Biochemist: The target is a bacterial cyclophilin-like domain-containing protein: MINIRITAGGQSFQAKLYDNETTRVFLELLPMTVDMGELNGNEKYAYLSNSLPVNAGNPSTIHTGDIMLFGSDCLVLFYEDFSTSYSYTTIGYVEDISGFKESLGGGSVQVGFSID

The starting antibody Fv, numbered sequentially along each chain, is: VH: QVQLVQSGAEVKKPGASVKVSCKASGYTVTDNEMHWVRQAPGQGLEWMGYINTETGTTKYNEKFKGKATMTSDTSASTAYMELSSLRSDDTAVYYCARGRSPKQGFKYWGQGTTVTVSS VL: DIVMTQSPSTLSASVGDRVTITCKASQSILIYLAWYQQKPGKAPKLLISDADSLESGVPSRFSGSGSGTEFTLTISSLQPDDFATYFCQQYFTGVRTFGQGTKLEIK

Here is the predicted structure of the unmutated complex.
């Protein structure tokens, strides 16, 4: 639907956002650069400055490159495939995940989000 | 075993400052957020804010902006919370707390640090 | 901020009783609610996360339920060790808030 660019570790990745109320408000925050923290060995997270509209569901399975919202203000980038019991609002996904996990690194990372 | 060990009790005069420490030990895979919680005598729990001990990012409850300052020393696995311009109504027990993740409640609590501000 | 309101503020009960404590959120928090037990002079102890998920080592007589704006903590058969103050807490946002507490006293 809407193309964005994600930058991390000196690398650039194309991502697609679903067309929903959450993503329309998310796009109003772009461009942004956030310091994202490590969580669970499978995701990076950051609290946004404002809450977004919530339409949470349990996706059951997470895929590398998924972009989601936990609660109303916690942006999550996933870099592993796994099953989850948590509910998320879906935002989008990274198209070509080649090198994506590596660019995020093992700890905290600065991540840029911009409209392509 | 995850443990949070806080610095000892403090008695201060009004106008002074105090810095409470919270040292984490044991293994935690994912928990980089340290939260601070206040409990005045005979009162409930008040969330004061957090620091992400890896990034240094903070968020404060509006009530405590300008009163509390949260910092960390990652090499020492220690978080700090400083209270400035102490008043008698800052007398409370101050807890550090963290969860297994930000998506859950606080599993781990320090023993609490009593700060007494006597006029 | 999301306001968490507990009821009752104080509850008197006897060993063996079934007790229920309620927590109401000022807006939907889905299931992102925790329950804590606190005894005098001690740090709070996490009992329940995600509204109904019992923490390891917590007795099965404790249970939680609810979603959205209304939540309950139930003790099915009260034991002497259960006389304490109970708090709910939301983590739907990065700004956490606690309920004001419910003191459970021996009758």
């Amino acid at each position: 639907m809407i193309n964005i660019r994600i930058t991390a570790g000196g690398q650039s990745f194309q991502a697609k956002l679903y067309d929903n109320e959450t993503t329309r408000v998310f796009l109003e925050l772009l461009p942004m650069t956030v310091d994202m923290g490590e969580l669970n060995g499978n995701e990076k997270y950051a609290y946004l400055s404002n809450s977004l509209p919530v339409n949470a569901g349990n996706p059951s399975t997470i895929h590398t490159g998924d972009i989601m919202l936990f609660g109303s203000d916690c942006l999550v980038l996933f870099y592993e495939d796994f099953s989850t019991s948590y509910s998320y609002t879906t935002i989008g996904y990274v198209e070509d995940i080649s090198g994506f996990k590596e660019s995020l690194g093992g700890g905290s990372v600065q991540v840029g989000f911009s409209i392509d | 075993q995850v443990q949070l060990v806080q610095s000892g009790a403090e008695v201060k005069k009004p106008g002074a400052s105090v810095k409470v420490s919270c040292k984490a030990s044991g293994y935690t895979v994912t928990d980089n957020e340290m939260h601070w919680v206040r409990q005045a005598p005979g009162q409930g729990l008040e969330w004061m804010g957090y620091i992400n001990t890896e990034t240094g990012t903070t968020k404060y409850n509006e009530k405590f902006k300008g009163k509390a300052t949260m910092t960390s020393d990652t090499s020492a696995s220690t978080a700090y919370m400083e209270l400035s311009s102490l008043r008698s109504d800052d007398t409370a027990v101050y807890y550090c707390a963290r969860g297994r993740s930000p998506k859950q409640g606080f599993k781990y609590w320090g023993q609490g640090t009593t700060v007494t501000v006597s006029s | 901020d999301i306001v968490m309101t507990q009821s009752p503020s104080t509850l008197s009960a006897s060993v063996g009783d079934r007790v229920t404590i309620t927590c109401k959120a000022s807006q939907s928090i889905l299931i992102y609610l925790a329950w804590y037990q606190q005894k005098p002079g001690k740090a709070p102890k996490l009992l329940i996360s995600d509204a109904d998920s019992l923490e390891s080592g917590v007795p099965s007589r404790f249970s939680g339920s609810g979603s959205g704006t209304e939540f309950t903590l139930t003790i099915s058969s009260l034991q002497p060790d259960d006389f304490a103050t109970y708090f709910c807490q939301q983590y739907f946002t990065g700004v956490r808030t606690f309920g004001q507490g419910t003191k459970l006293e021996i009758k």

Structural biologist: All structures and binding effects here are computed, and none has been tested experimentally.

Biochemist: What does the first step, heavy-chain S101R with light-chain G94L, do?

Structural biologist: It brings a large predicted loss. Originally, S101 in CDR-H3 grazes target L39 and N40, while the backbone of G94 in CDR-L3 hydrogen-bonds to target D73. The variant cannot be placed reliably on the target. Either larger side chain might crowd the interface, but their effects cannot be separated.

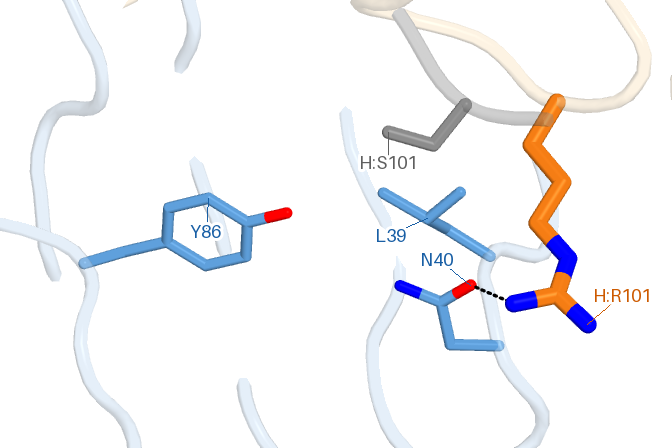
Heavy-chain S101R near target L39, N40 and Y86, with the old side chain gray, the new one orange and target residues blue. Each close-up shows one of several predicted models, with close polar atoms joined by dashes; the description keeps to bonds found in a majority of the models.

Biochemist: What about light-chain R96F, in CDR-L3?

Structural biologist: Predicted binding is sharply reduced. R96 hydrogen-bonds to target Y47, which a phenylalanine side chain cannot do. That is a plausible cause, though the variant's position is too uncertain to show new contacts.

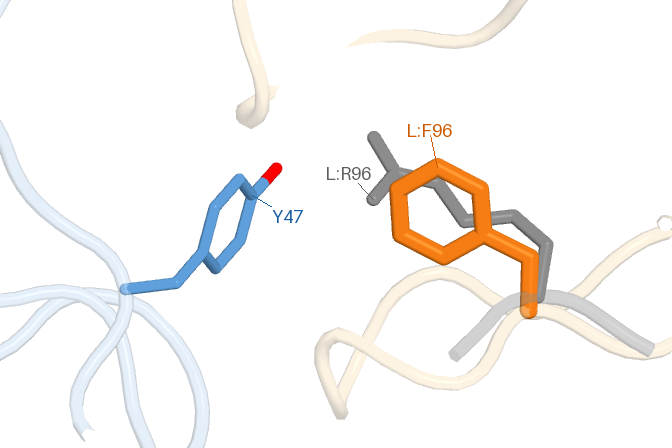
Light-chain R96F beside target Y47.

Biochemist: And heavy-chain T30N, in CDR-H1?

Structural biologist: Predicted binding is essentially unchanged, so the start remains the best design so far. T30 rests against target L39 and N40, whereas asparagine makes no lasting contact. That packing seems to contribute little.

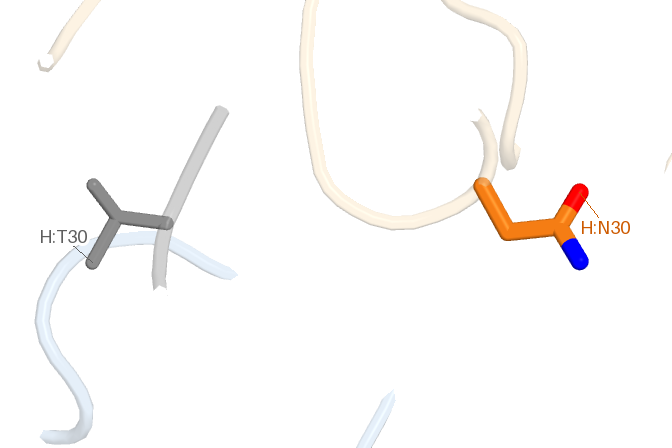
Heavy-chain T30N, with the old binder overlaid on the new pose.

Biochemist: How does heavy-chain S101I with light-chain R96W fare?

Structural biologist: The modelled interface deteriorates badly, leaving no dependable arrangement to inspect. Isoleucine adds branched bulk where serine skims target L39 and N40, and tryptophan replaces the arginine bonded to target Y47. Given R96F, losing that arginine could be enough, so the effect of S101I remains unknown.

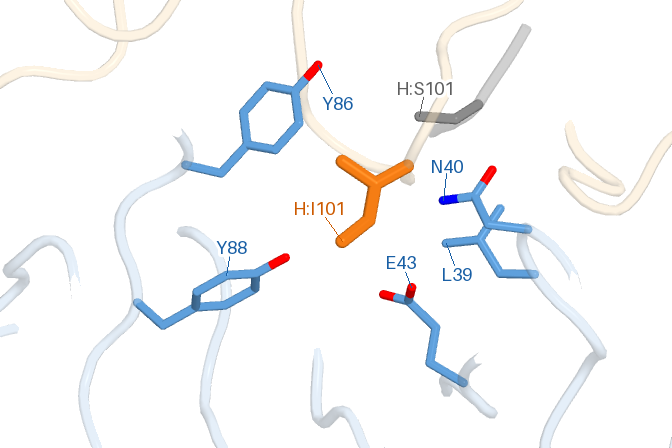
Heavy-chain S101I among target L39, N40, E43, Y86 and Y88.

Biochemist: What happens with heavy-chain T55H and light-chain Y32F?

Structural biologist: The pair is expected to hurt greatly. T55 in CDR-H2 lies against target D35, while Y32 in CDR-L1 meets target F70 and hydrogen-bonds to the backbone of target S87. Phenylalanine lacks the hydroxyl for that bond, and histidine may fit poorly where threonine sits. Without a trustworthy model of the complex, either could be responsible.

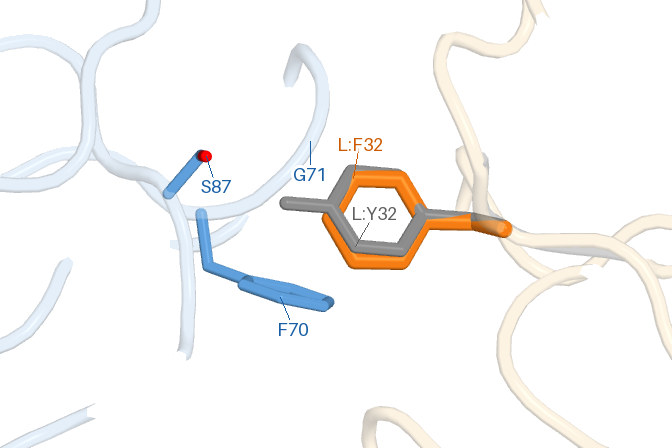
Light-chain Y32F, overlaid on the earlier design's pose, near target F70, G71 and S87.

Biochemist: What about heavy-chain K103F with light-chain T93S?

Structural biologist: This is a large predicted gain, and both mutations enter the best design so far. K103 in CDR-H3 forms a salt bridge with target E43, hydrogen-bonds to target Y88 and lies against target F70, Y86 and Y88. Phenylalanine gives up the polar bonds and nestles among target L39, F70, C74 and Y86, a largely hydrophobic patch that plausibly suits an aromatic ring. Meanwhile, T93 in CDR-L3 only brushes target S72 and D73, but serine hydrogen-bonds to D73. Neither mutation can take the credit alone.

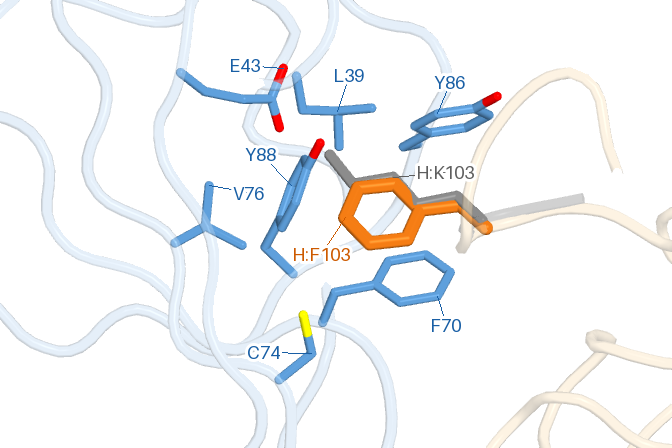
Heavy-chain K103F among target L39, E43, F70, C74, Y86 and Y88.

Biochemist: From that design, what does light-chain S93R do?

Structural biologist: Predicted binding falls steeply. Arginine might look like a natural partner for target D73, but the variant has no reliable placement. Perhaps the site accommodates a short side chain, such as the hydrogen-bonding serine, and lacks room for a long one.

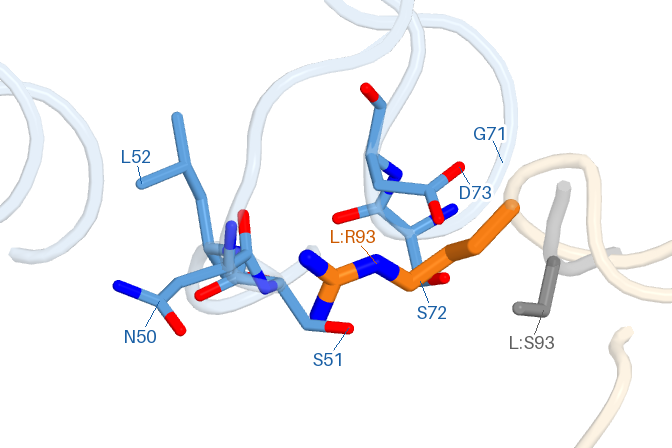
Light-chain S93R, overlaid on the earlier design's pose, near target N50, S72 and D73.

Biochemist: And heavy-chain P102L, in CDR-H3?

Structural biologist: It gives a large predicted loss. Leucine touches target L39 and Y45 just as proline does, but heavy-chain E33 loses both its hydrogen bond and its packing with target Y47. Proline's compact, rigid ring may hold the loop in a shape that lets neighbouring contacts form.

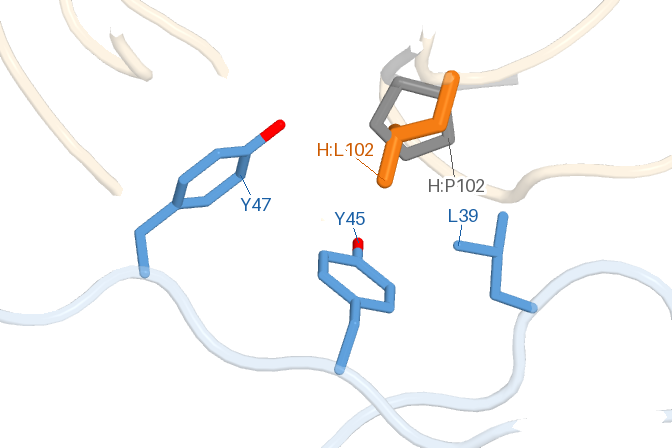
Heavy-chain P102L beside target L39, Y45 and Y47.

Biochemist: How does light-chain R96S compare with the best design so far?

Structural biologist: It is expected to hurt severely, and no credible complex emerges. Serine can form hydrogen bonds but is probably too short to reach target Y47. Together with the aromatic replacements, this suggests that arginine's reach and polar tip both matter.

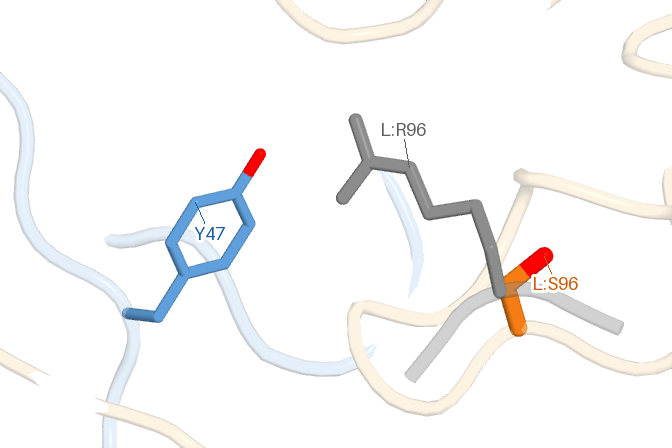
Light-chain R96S beside target Y47.

Biochemist: What does heavy-chain Y50F, in CDR-H2, do?

Structural biologist: The modelled interface improves, and this mutation is carried forward too. Both rings sit against target Y47, so the contacts do not explain the gain. Possibly the tyrosine hydroxyl is partly buried without a good partner, a cost phenylalanine avoids.

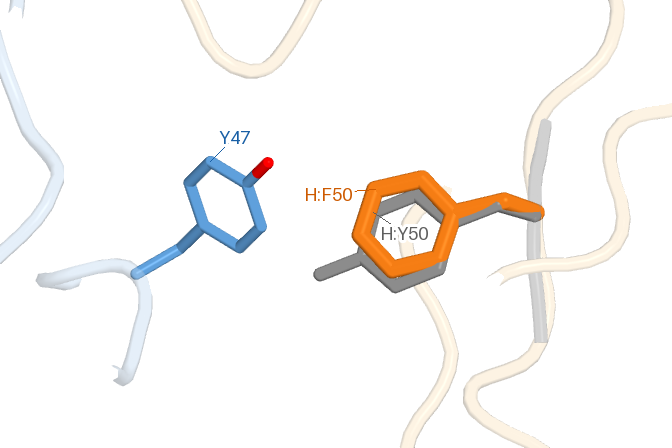
Heavy-chain Y50F beside target Y47.

Biochemist: The next step is heavy-chain T30L/P102Y. What happens?

Structural biologist: Predicted binding is greatly reduced. T30 now rests on target N40, whereas leucine only grazes target L39. Tyrosine keeps proline's contacts with target L39 and Y45 and adds target F70 and C74. However, heavy-chain F103 loses C74, and heavy-chain E54 loses a hydrogen bond to the backbone of target E38. Tyrosine may compete with F103 for space, though this step does not isolate it.

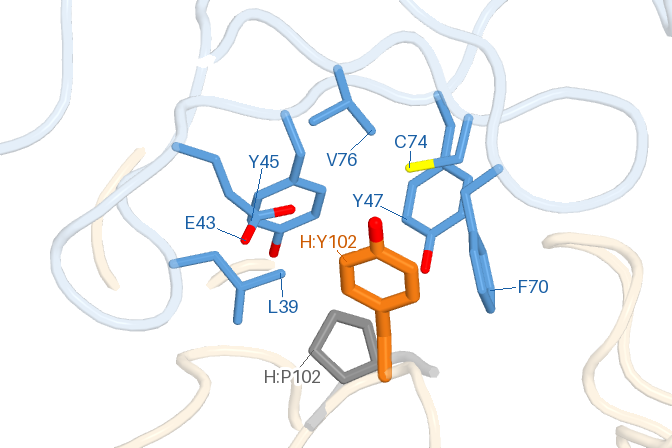
Heavy-chain P102Y among target L39, Y45, F70 and C74.

Biochemist: And heavy-chain T30H alone?

Structural biologist: The modelled interface is about as good as before, so threonine stays. Histidine exchanges contact with target N40 for contact with target L39. As with asparagine, the position appears tolerant.

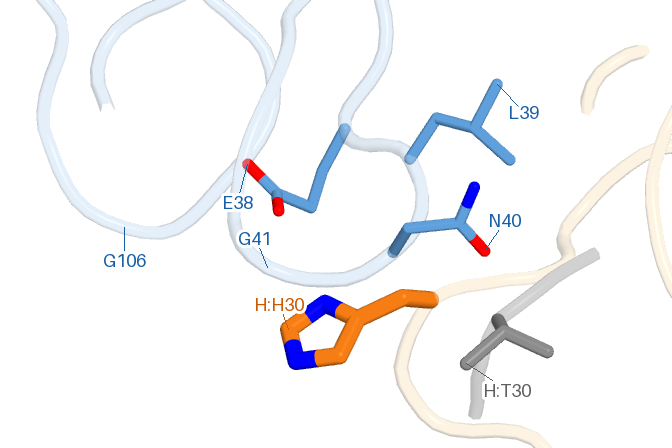
Heavy-chain T30H near target E38, L39 and N40.

Biochemist: What about heavy-chain Q104D, in CDR-H3?

Structural biologist: There is no clear predicted gain or loss, and glutamine is retained. Q104 hydrogen-bonds to target Y86 in the starting design but only brushes it in the best design so far. Aspartate makes no persistent contact, and there seems little left to lose.

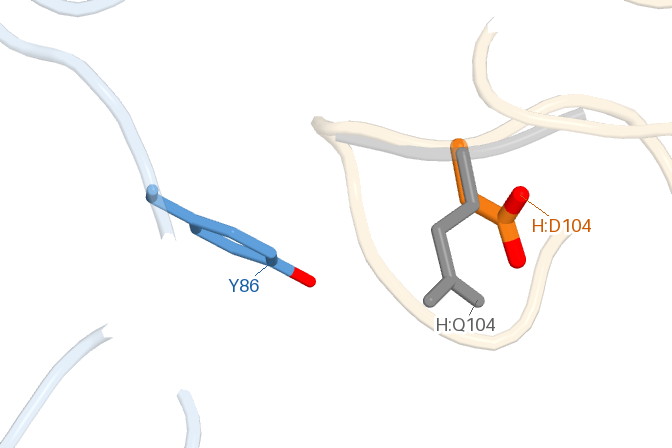
Heavy-chain Q104D near target Y86.

Biochemist: How does heavy-chain F103E with light-chain L30I fare?

Structural biologist: The modelled interface deteriorates markedly. Glutamate keeps contact with target F70 and Y86 and hydrogen-bonds to target Y88, but leaves target L39 and C74 and brings a negative charge close to target E43. Heavy-chain E54 also loses its bond to the backbone of target E38. In CDR-L1, leucine and isoleucine both just skim target V54 and A56. Repulsion and lost hydrophobic packing at heavy-chain 103 are the likelier causes, although L30I cannot be excluded.

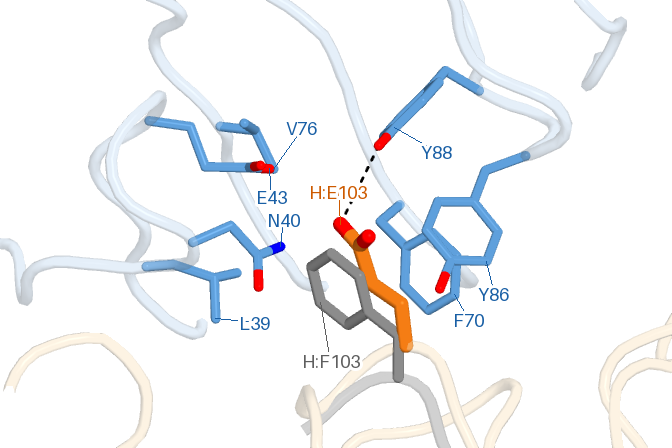
Heavy-chain F103E among target L39, E43, F70, Y86 and Y88.

Biochemist: And heavy-chain T30V with light-chain G94N?

Structural biologist: They bring a large predicted loss. Valine trades threonine's packing against target N40 for glancing contact with target L39 and N40. Asparagine lies against target Y47 and D73, replacing glycine's backbone hydrogen bond to D73, and light-chain R96 loses its bond to Y47. A side chain at light-chain 94 may disturb this network, which would also fit G94L, but neither mutation appears alone.

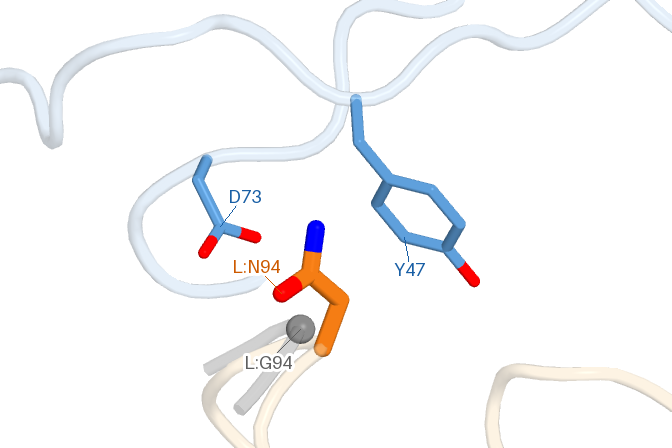
Light-chain G94N beside target Y47 and D73.

Biochemist: Which design is best overall?

Structural biologist: The one with heavy-chain Y50F/K103F and light-chain T93S. Its predicted binding is greatly improved over the start, and its interface is modelled with confidence.

Its sequence is: VH: QVQLVQSGAEVKKPGASVKVSCKASGYTVTDNEMHWVRQAPGQGLEWMGFINTETGTTKYNEKFKGKATMTSDTSASTAYMELSSLRSDDTAVYYCARGRSPFQGFKYWGQGTTVTVSS VL: DIVMTQSPSTLSASVGDRVTITCKASQSILIYLAWYQQKPGKAPKLLISDADSLESGVPSRFSGSGSGTEFTLTISSLQPDDFATYFCQQYFSGVRTFGQGTKLEIK

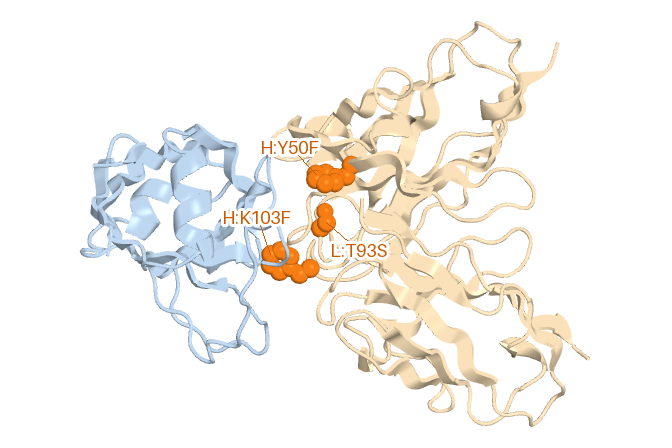
The final complex, with the target pale blue, the binder pale orange, and heavy-chain Y50F/K103F and light-chain T93S as orange spheres.

Biochemist: So what does this target want from a binder?

Structural biologist: The predictions favor a hydrophobic ring at heavy-chain 103, against target L39, F70, C74 and Y86, beside a compact proline at heavy-chain 102. Target Y45 and Y47 take both polar and aromatic partners: heavy-chain E33 hydrogen-bonds to both, heavy-chain N52 to Y45 and light-chain R96 to Y47, while phenylalanine is preferred over tyrosine at heavy-chain 50.

Near target D73, the favored design has small residues, light-chain S93 and G94, both making hydrogen bonds. It also keeps light-chain Y32 against target F70, light-chain F92 against target V54, G71 and S72, and heavy-chain E54 bonded to the target backbone, though no step isolates their contributions. Heavy-chain 30 and 104 tolerate some change.

The predictions argue against replacing light-chain R96, enlarging heavy-chain P102 or putting a long side chain at light-chain 93. Paired mutations also caution, less directly, against negative charge near target E43 and added bulk at light-chain 94. A new contact is worth judging alongside whatever its neighbours lose.